# Side-chain changes in a minibinder against an ASCH domain protein

The target was an ASCH domain-containing protein from Alphaproteobacteria. Its site consisted largely of loops, bordered by helices and strands, and offered exposed backbone, small nonpolar patches and charges of both signs.

Target sequence: MPAPRDALEHFAFGDSPATADALLALVLQGKKTATCWAASQGLKGSAPNARYVVLDGAGAPRAVIESTELVQRRFDEVPADFAAEEGEGDLSRAHWAAVHEDCFTREGTFAPDMALWCERFRLVEIIGEGADQ

The binder had 67 residues, arranged as three helices and a short tail.

Starting binder sequence: MESEEEKRERMRRLLRELREAAREIRRRYPLSREEYEELVEAIREIMYEKFGEFDDDLVWSVVYGSR

Here is the predicted structure of the unmutated complex.
């Protein structure tokens, strides 16, 4: 009767295996509690209070997180506290903006007023080897 | 005749469909590492047939639901 992990949405953070591993490490350390993506790509299965399995860069399940807030914001209106919660670099909005402008430019979605889905989450479970056993 | 912008829009729609299909697979089944590698290869073949040359990390992001 429980909602097992294999029924949850599975995804990796970042845009490559290396960044997926790096961002996952921030989640496991409690440093990353937020993420965002271009709203033009859709909700990707996200919903308030939903749980997700976070994959590492090799596709292995490593964490369960739970959405605590899902709102749409313009890129140029993302607040500094949200930027810090993404956990990267010196945690400044300026660093967040530089990294995300670069990422969104590579995807072909960047504009200063682009809409982002902005999601806050909490770590619910750390999955180790043999967690499925 | 299709403009460059229209070609890019068609490409984005096809990629969105591939992302949605991969999302359904990831949601329905707990996949092993080996099975994820197989899915990457399958999506790479489809993308090769549809688009020709592309950035290999794009295949990864389609399969893993990049955020």
């Amino acid at each position: 009767m429980p909602a097992p992990r294999d029924a949850l949405e599975h995804f990796a953070f970042g845009d490559s295996p290396a960044t997926a591993d790096a961002l996952l490490a921030l989640v496991l350390q409690g440093k990353k509690t937020a993420t965002c993506w271009a709203a033009s790509q859709g909700l990707k299965g996200s919903a308030p209070n939903a749980r997700y399995v976070v994959l590492d860069g090799a596709g292995a399940p490593r964490a369960v997180i739970e959405s605590t807030e899902l709102v749409q914001r313009r890129f140029d209106e993302v607040p500094a506290d949200f930027a810090a919660e993404e956990g990267e670099g010196d945690l400044s909005r300026a660093h967040w903006a530089a990294v995300h402008e670069d990422c969104f430019t590579r995807e072909g979605t960047f504009a200063p007023d682009m809409a982002l889905w902005c999601e806050r989450f909490r770590l619910v479970e750390i999955i180790g080897e043999g967690a499925d056993q | 005749m299709e403009s460059e912008e229209e070609k890019r829009e068609r490409m984005r729609r096809l990629l969105r469909e591939l992302r949605e299909a991969a999302r359904e697979i990831r949601r329905r089944y707990p996949l092993s590492r080996e099975e994820y590698e197989e899915l990457v290869e399958a999506i790479r073949e489809i993308m090769y047939e549809k688009f020709g040359e592309f950035d290999d990390d794009l295949v990864w992001s389609v399969v893993y639901g990049s955020r």

All structures, and all gains or losses in binding, were computed rather than measured. Each variant was built from and compared with the parent sequence, meaning the best design up to that point. Changes were made only in the binder.

## Variant 1: D57N

Asp57, in the binder's third helix, rested against target Ser16. Owing to D57N, the complex was predicted to strengthen greatly, and this variant became the parent sequence.

Asn57 lay against target Asp15 instead. Asparagine has nearly the shape of aspartate but no charge, so the change probably relieved repulsion between two acidic side chains.

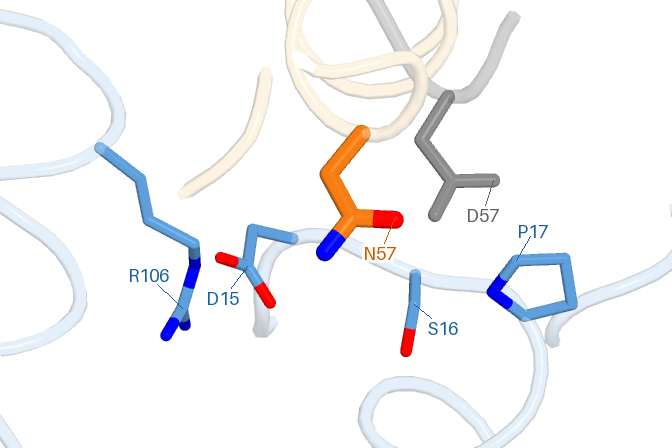
D57N, with the old side chain in gray, the new one in orange, and target Asp15, Ser16, Pro17 and Arg106 in blue. Dashes in these pictures mark polar contacts in a single prediction; the text follows the consensus of the predictions, so the two can differ.

## Variant 2: R16L and N57D

Binder Arg16, in the first helix, hydrogen-bonded to the backbone of target Ser40, while Asn57 touched target Asp15. Once R16L and N57D were introduced, the modelled interaction weakened sharply, and both were dropped.

No reliable bound arrangement emerged. Restoring the negative charge near Asp15 was a likely cause, although the leucine's share could not be separated.

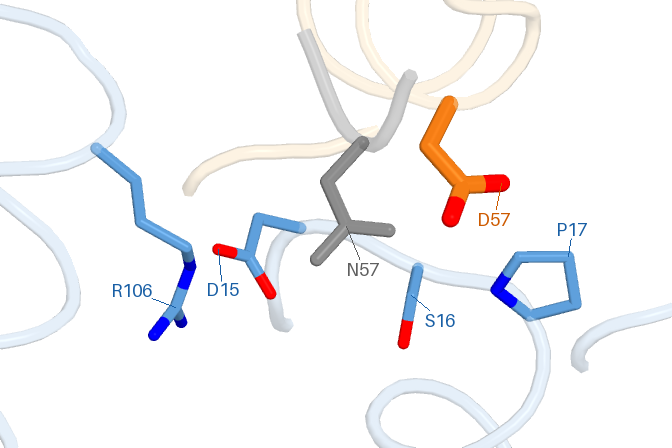
N57D beside target Asp15, Ser16, Pro17 and Arg106.

## Variant 3: R16Q, W60T, Y64V and G65D

Along with Arg16, this variant changed Trp60 and Tyr64 in the third helix and Gly65 in the tail. Trp60 covered target Ala12, Asp15, Ser16, Pro17 and Ala20, Tyr64 met target Ala12 and Gly59, and Gly65 only grazed the site. The predicted consequence for complex formation was a loss, so the parent sequence stayed.

Gln16 bonded to the backbone of target Gln41, Val64 touched target Ala12 and Leu55, and Asp65 formed a salt bridge with target Lys44. Thr60 reached only Pro17. Losing the broad ring may have outweighed the new contacts, but no change was isolated.

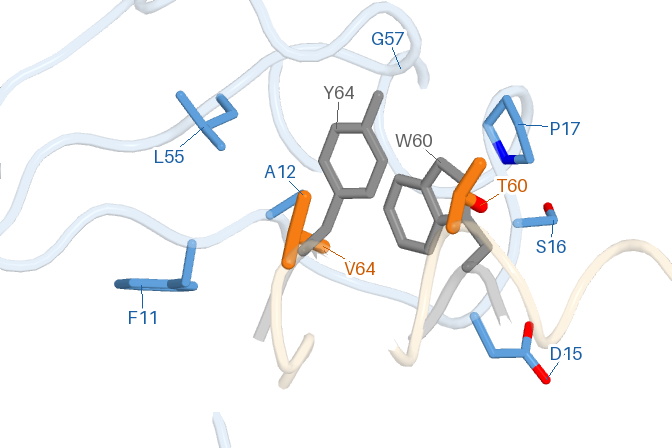
W60T and Y64V with target residues including Ala12, Pro17 and Leu55.

## Variant 4: R19V

Arg19, in the binder's first helix, leaned on target Gln41 and sat near the positive charge of target Lys44. When it came to R19V, predicted binding got much worse, and the change was discarded.

The binder could not be placed with confidence. Any relief of charge repulsion apparently mattered less than losing a long, polar side chain.

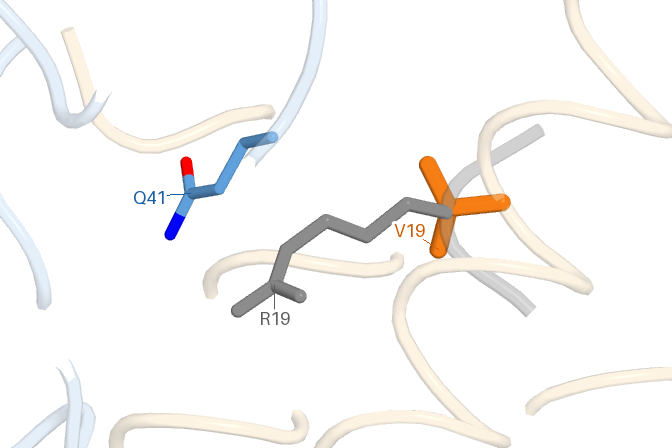
R19V next to target Gln41.

## Variant 5: R16E

This change reversed the charge of binder Arg16, the hydrogen-bond partner of target Ser40. The bottom line on R16E was poorer predicted binding, and arginine was retained.

Glu16 merely brushed target Ser40 and Gln41. Glutamate cannot donate a hydrogen bond to a backbone carbonyl, and its negative charge may have been unwelcome near those oxygens.

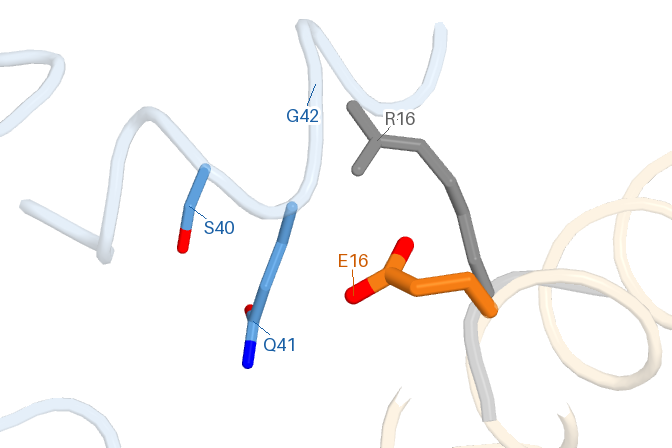
R16E beside target Ser40, Gln41 and Gly42.

## Variant 6: R19F

An aromatic ring replaced binder Arg19, which had lain against target Gln41. Owing to R19F, the modelled complex weakened greatly, and the change was not kept.

There was no dependable placement to inspect. Since both valine and the larger phenylalanine fared badly, nonpolar bulk seemed unable to replace arginine's flexible reach and charged tip.

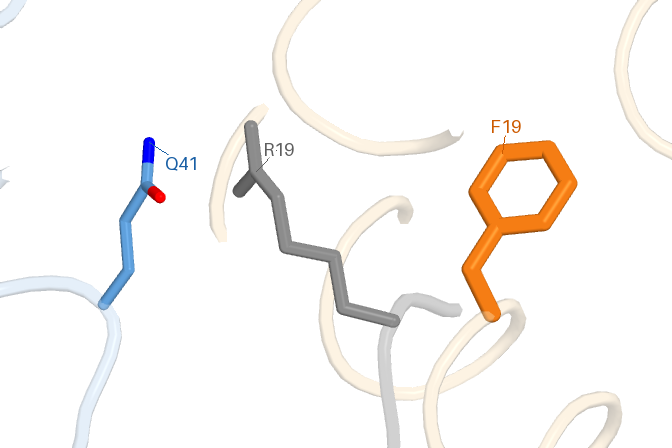
R19F near target Gln41, with the variant overlaid on the parent's pose.

## Variant 7: P30L

Pro30, in the loop after the binder's first helix, made glancing contact with target Asp6. Once P30L was introduced, the predicted interaction weakened markedly, so the parent sequence was unchanged.

No convincing complex was obtained, and so slight a contact did not explain the loss. Proline restricts the backbone and may have steadied the loop in this particular sequence.

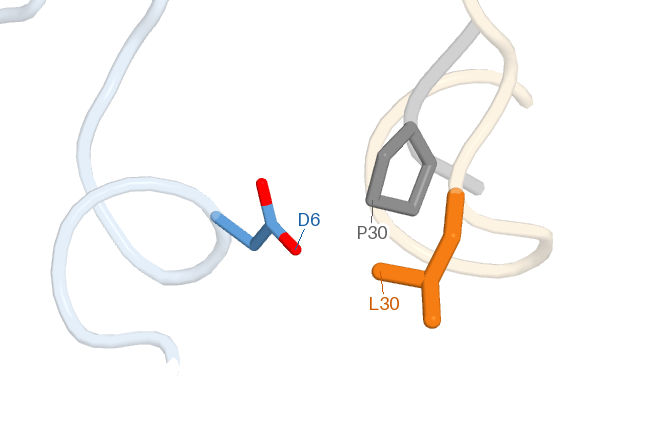
P30L near target Asp6, with the variant superimposed on the parent's pose.

## Variant 8: R26L, P30D, R33E and S66N

Binder Arg26 bonded to the backbone of target His10, Pro30 skimmed target Asp6, and Arg33 touched target Ala58. In the tail, Ser66 hydrogen-bonded to target Gly14 and Lys44. The computed consequence of changing all four was a large loss in binding, and none was kept.

The binder's position became uncertain. Lost hydrogen bonds or new negative charge near Asp6 could have contributed, but their effects were entangled.

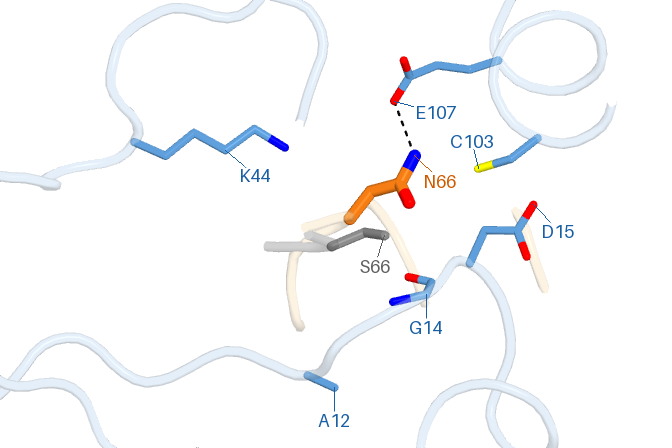
S66N among target residues including Ala12, Gly14, Asp15 and Lys44.

## Variant 9: R19A, R26D, P30A and R67H

Binder Arg19, Arg26 and Pro30 faced target Gln41, His10 and Asp6, respectively. The terminal Arg67 lay against target Phe11, Phe13 and Trp37 and hydrogen-bonded to target Ala12, Gly14, Lys44 and Ser46. When it came to these changes, expected binding got far worse, and the set was abandoned.

No trustworthy binding mode was found. Histidine probably could not span Arg67's contacts, though removing Arg19 alone had already been very costly.

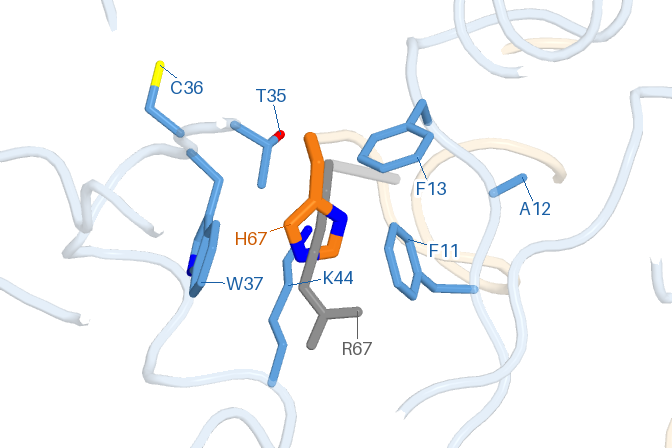
R67H with target residues including Phe11, Phe13, Trp37 and Lys44.

## Variant 10: R16T

A short, neutral side chain replaced binder Arg16, which reached the backbone of target Ser40. The bottom line on R16T was that predicted binding was essentially unaffected, and the parent sequence stayed.

Thr16 made no lasting contact with the target. The hydrogen bond therefore looked dispensable, suggesting that R16E had suffered from its negative charge more than from the missing bond.

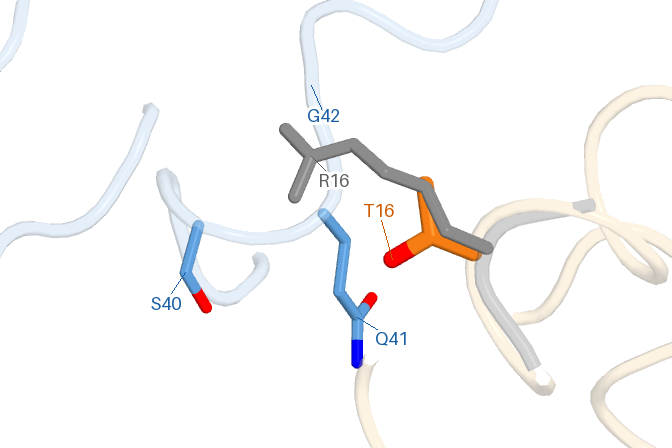
R16T beside target Ser40, Gln41 and Gly42.

## Variant 11: W60L

Binder Trp60 spread across target Ala12, Ala20 and the stretch from Asp15 to Pro17. Owing to W60L, the complex was predicted to weaken severely, and leucine was rejected.

The variant had no well-defined place on the target. Leucine is hydrophobic but smaller and branched, so this patch seemed to need a broad, flat face as well as nonpolar character.

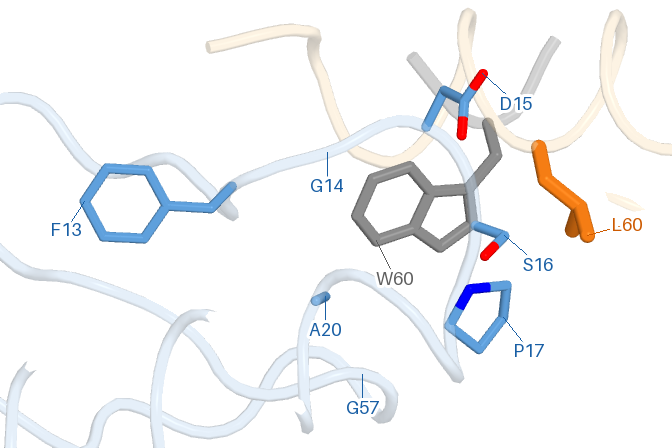
W60L with target residues including Asp15, Ser16, Pro17 and Ala20.

## Variant 12: W60F

Phenylalanine replaced binder Trp60 on the same patch around target Pro17. Once W60F was introduced, the modelled interaction strengthened, and this variant became the parent sequence.

Phe60 preserved tryptophan's contacts and added target Gly57, while binder Ser61 gained a hydrogen bond to target Glu107. The smaller ring probably fitted more comfortably while retaining the aromatic face that leucine lacked.

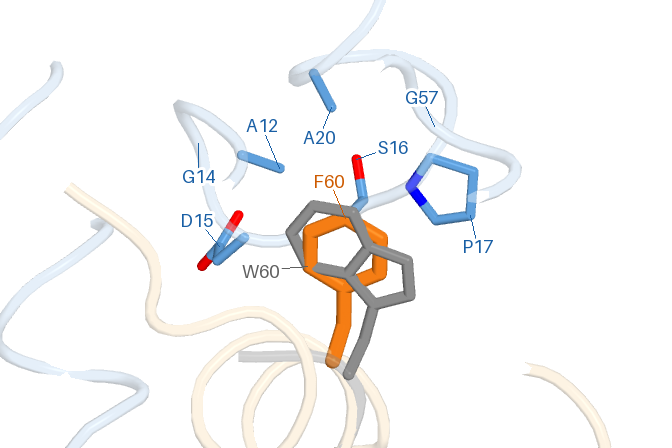
W60F with target residues including Ala12, Pro17, Ala20 and Gly57.

## Variant 13: Y36L and R67W

Tyr36, in the binder's second helix, touched target Leu55 and Gly59, while Arg67 sat among target Phe11, Phe13, Thr35 and Trp37. The predicted consequence for complex formation was a heavy loss, and neither change was carried forward.

The bound geometry was unresolved. Rigid tryptophan may have been unable to reproduce arginine's side-chain hydrogen bonds, but Y36L could also have contributed.

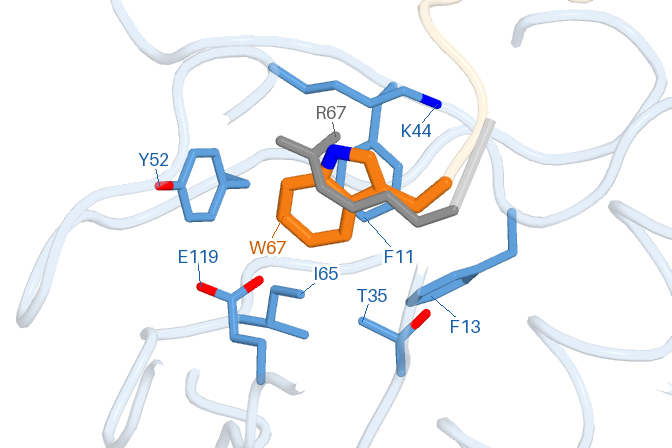
R67W amid target residues including Phe11, Phe13, Thr35 and Glu119.

## Variant 14: R19Q

In the current parent sequence, binder Arg19 still lay near the like charge of target Lys44. When it came to R19Q, computed binding got worse, so arginine remained.

Gln19 scarcely reached target Gln41, and the bond from binder Ser61 to target Glu107 disappeared. A neutral polar side chain thus seemed insufficient, pointing to a role for arginine's length or charge.

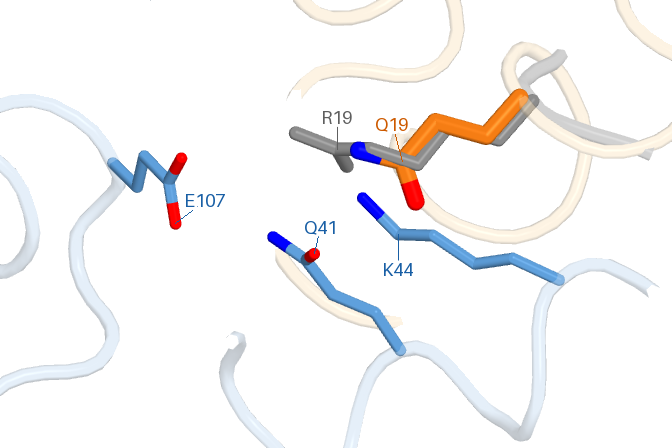
R19Q with target Gln41, Lys44 and Glu107.

## Variant 15: M11R, R12L, L58V and S66G

Met11 and Arg12, in the binder's first helix, had no persistent target contacts. Binder Leu58 touched target Glu107, and Ser66 bonded to target Gly14 and Lys44. The bottom line on this set was improved predicted binding, and all four changes entered the parent sequence.

Arg11 still lacked a steady partner, but Leu12 touched target Thr109 and bonded through its backbone to target Gln41. Val58 met target Arg106. Gly66 kept the Lys44 bond and paired with the backbone of target Ala12. Binder Arg8 also reached target Gly108, although some contacts of binder Ser61 and Arg67 were lost. Closer engagement of the first helix or a more pliable tail might explain the gain, with no single change earning the credit.

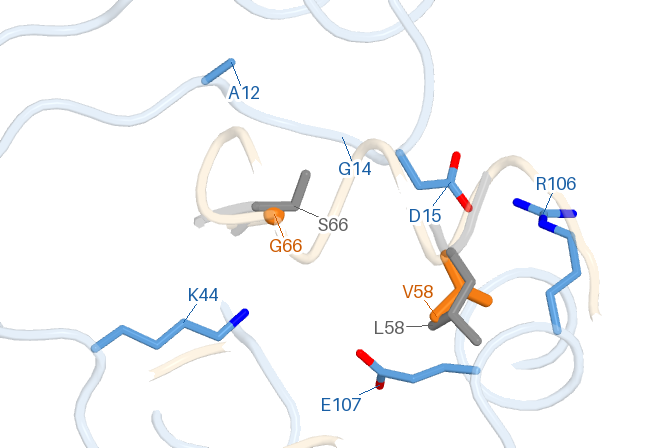
S66G and L58V with target residues including Ala12, Lys44, Arg106 and Glu107.

## Variant 16: P30L and Y48W

Binder Pro30 now rested on target Asp6, whereas Tyr48, in the second helix, had no regular target partner. Owing to P30L and Y48W together, the modelled complex strengthened, and both were carried forward.

Leu30 still touched Asp6, and Trp48 found no steady contact. Binder Asn57 gained a hydrogen bond to the backbone of target Asp15, while some contacts with target Gln41 were lost. These shifts did not clearly explain the gain. P30L alone had been very unfavorable in an earlier parent sequence, so its effect apparently depended on Trp48 or on the intervening changes.

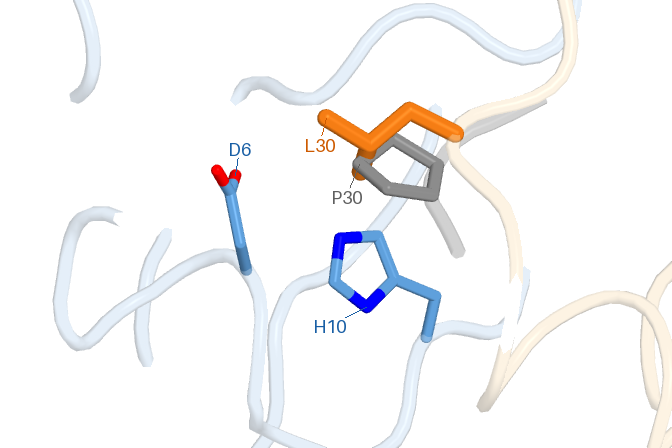
P30L beside target Asp6 and His10.

## Variant 17: F60M and R67E

Binder Phe60 covered the patch around target Pro17, and Arg67 combined its aromatic contacts and hydrogen bonds with a salt bridge to target Glu119. Once F60M and R67E were introduced, the predicted interaction weakened drastically, and both were discarded.

No credible placement remained. Glutamate would be expected to repel Glu119, and methionine lacks a flat ring, so either change could have been responsible.

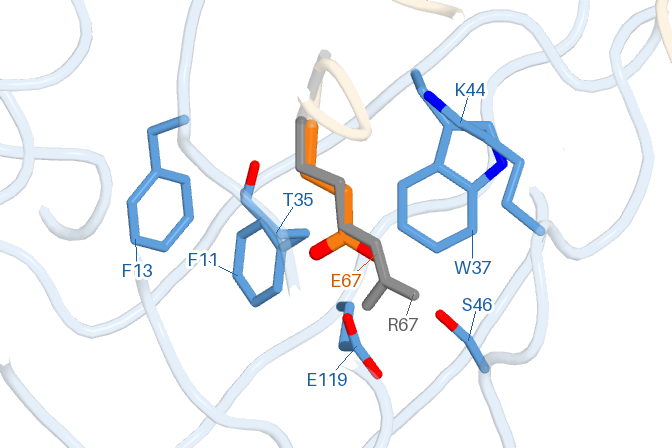
R67E among target residues including Phe11, Trp37, Ser46 and Glu119.

## The resulting design

Variant 16 was the best overall and was predicted to bind far better than the start, with a confidently modelled interface. It carried M11R, R12L, P30L, Y48W, D57N, L58V, W60F and S66G.

Final binder sequence: MESEEEKRERRLRLLRELREAAREIRRRYLLSREEYEELVEAIREIMWEKFGEFDDNVVFSVVYGGR

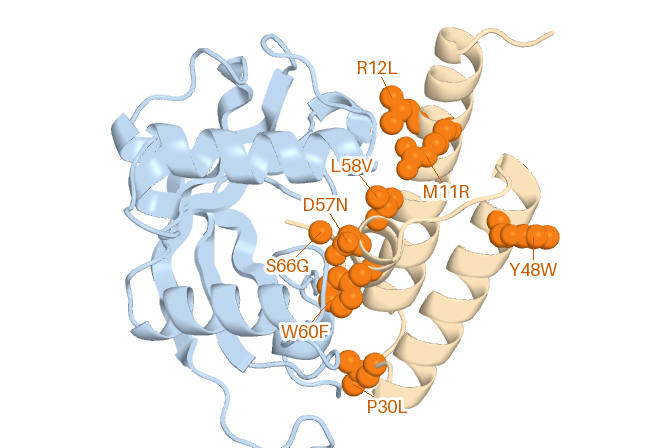
The whole final complex, with the target in pale blue, the binder in pale orange, and side chains that differ from the start as orange spheres.

## What this target wanted from a binder

On the third helix, the predictions favored neutral asparagine at position 57, beside target Asp15, and an aromatic ring at position 60, with phenylalanine ahead of tryptophan. On the first helix they favored Arg19, which in the final model hydrogen-bonded to target Gln41 and formed a salt bridge with target Glu107. Single changes supported each of these preferences.

The predictions also favored keeping binder Arg67, whose long side chain lay against the target's aromatic residues and reached Glu119, although it was only ever changed in combination. Nearby, the backbones of binder Tyr64, Gly66 and Arg67 paired with that of target Ala12. Binder Arg23 and Arg26 held target Glu9 and His10, but their individual worth was untested.

The predictions disfavored acidic residues at binder positions 16 and 57, nonpolar or shorter residues at 19, leucine in place of the ring at 60, and probably replacement of Arg67. Position 16 tolerated neutral threonine, while leucine at 30 was favored only in the company of other changes.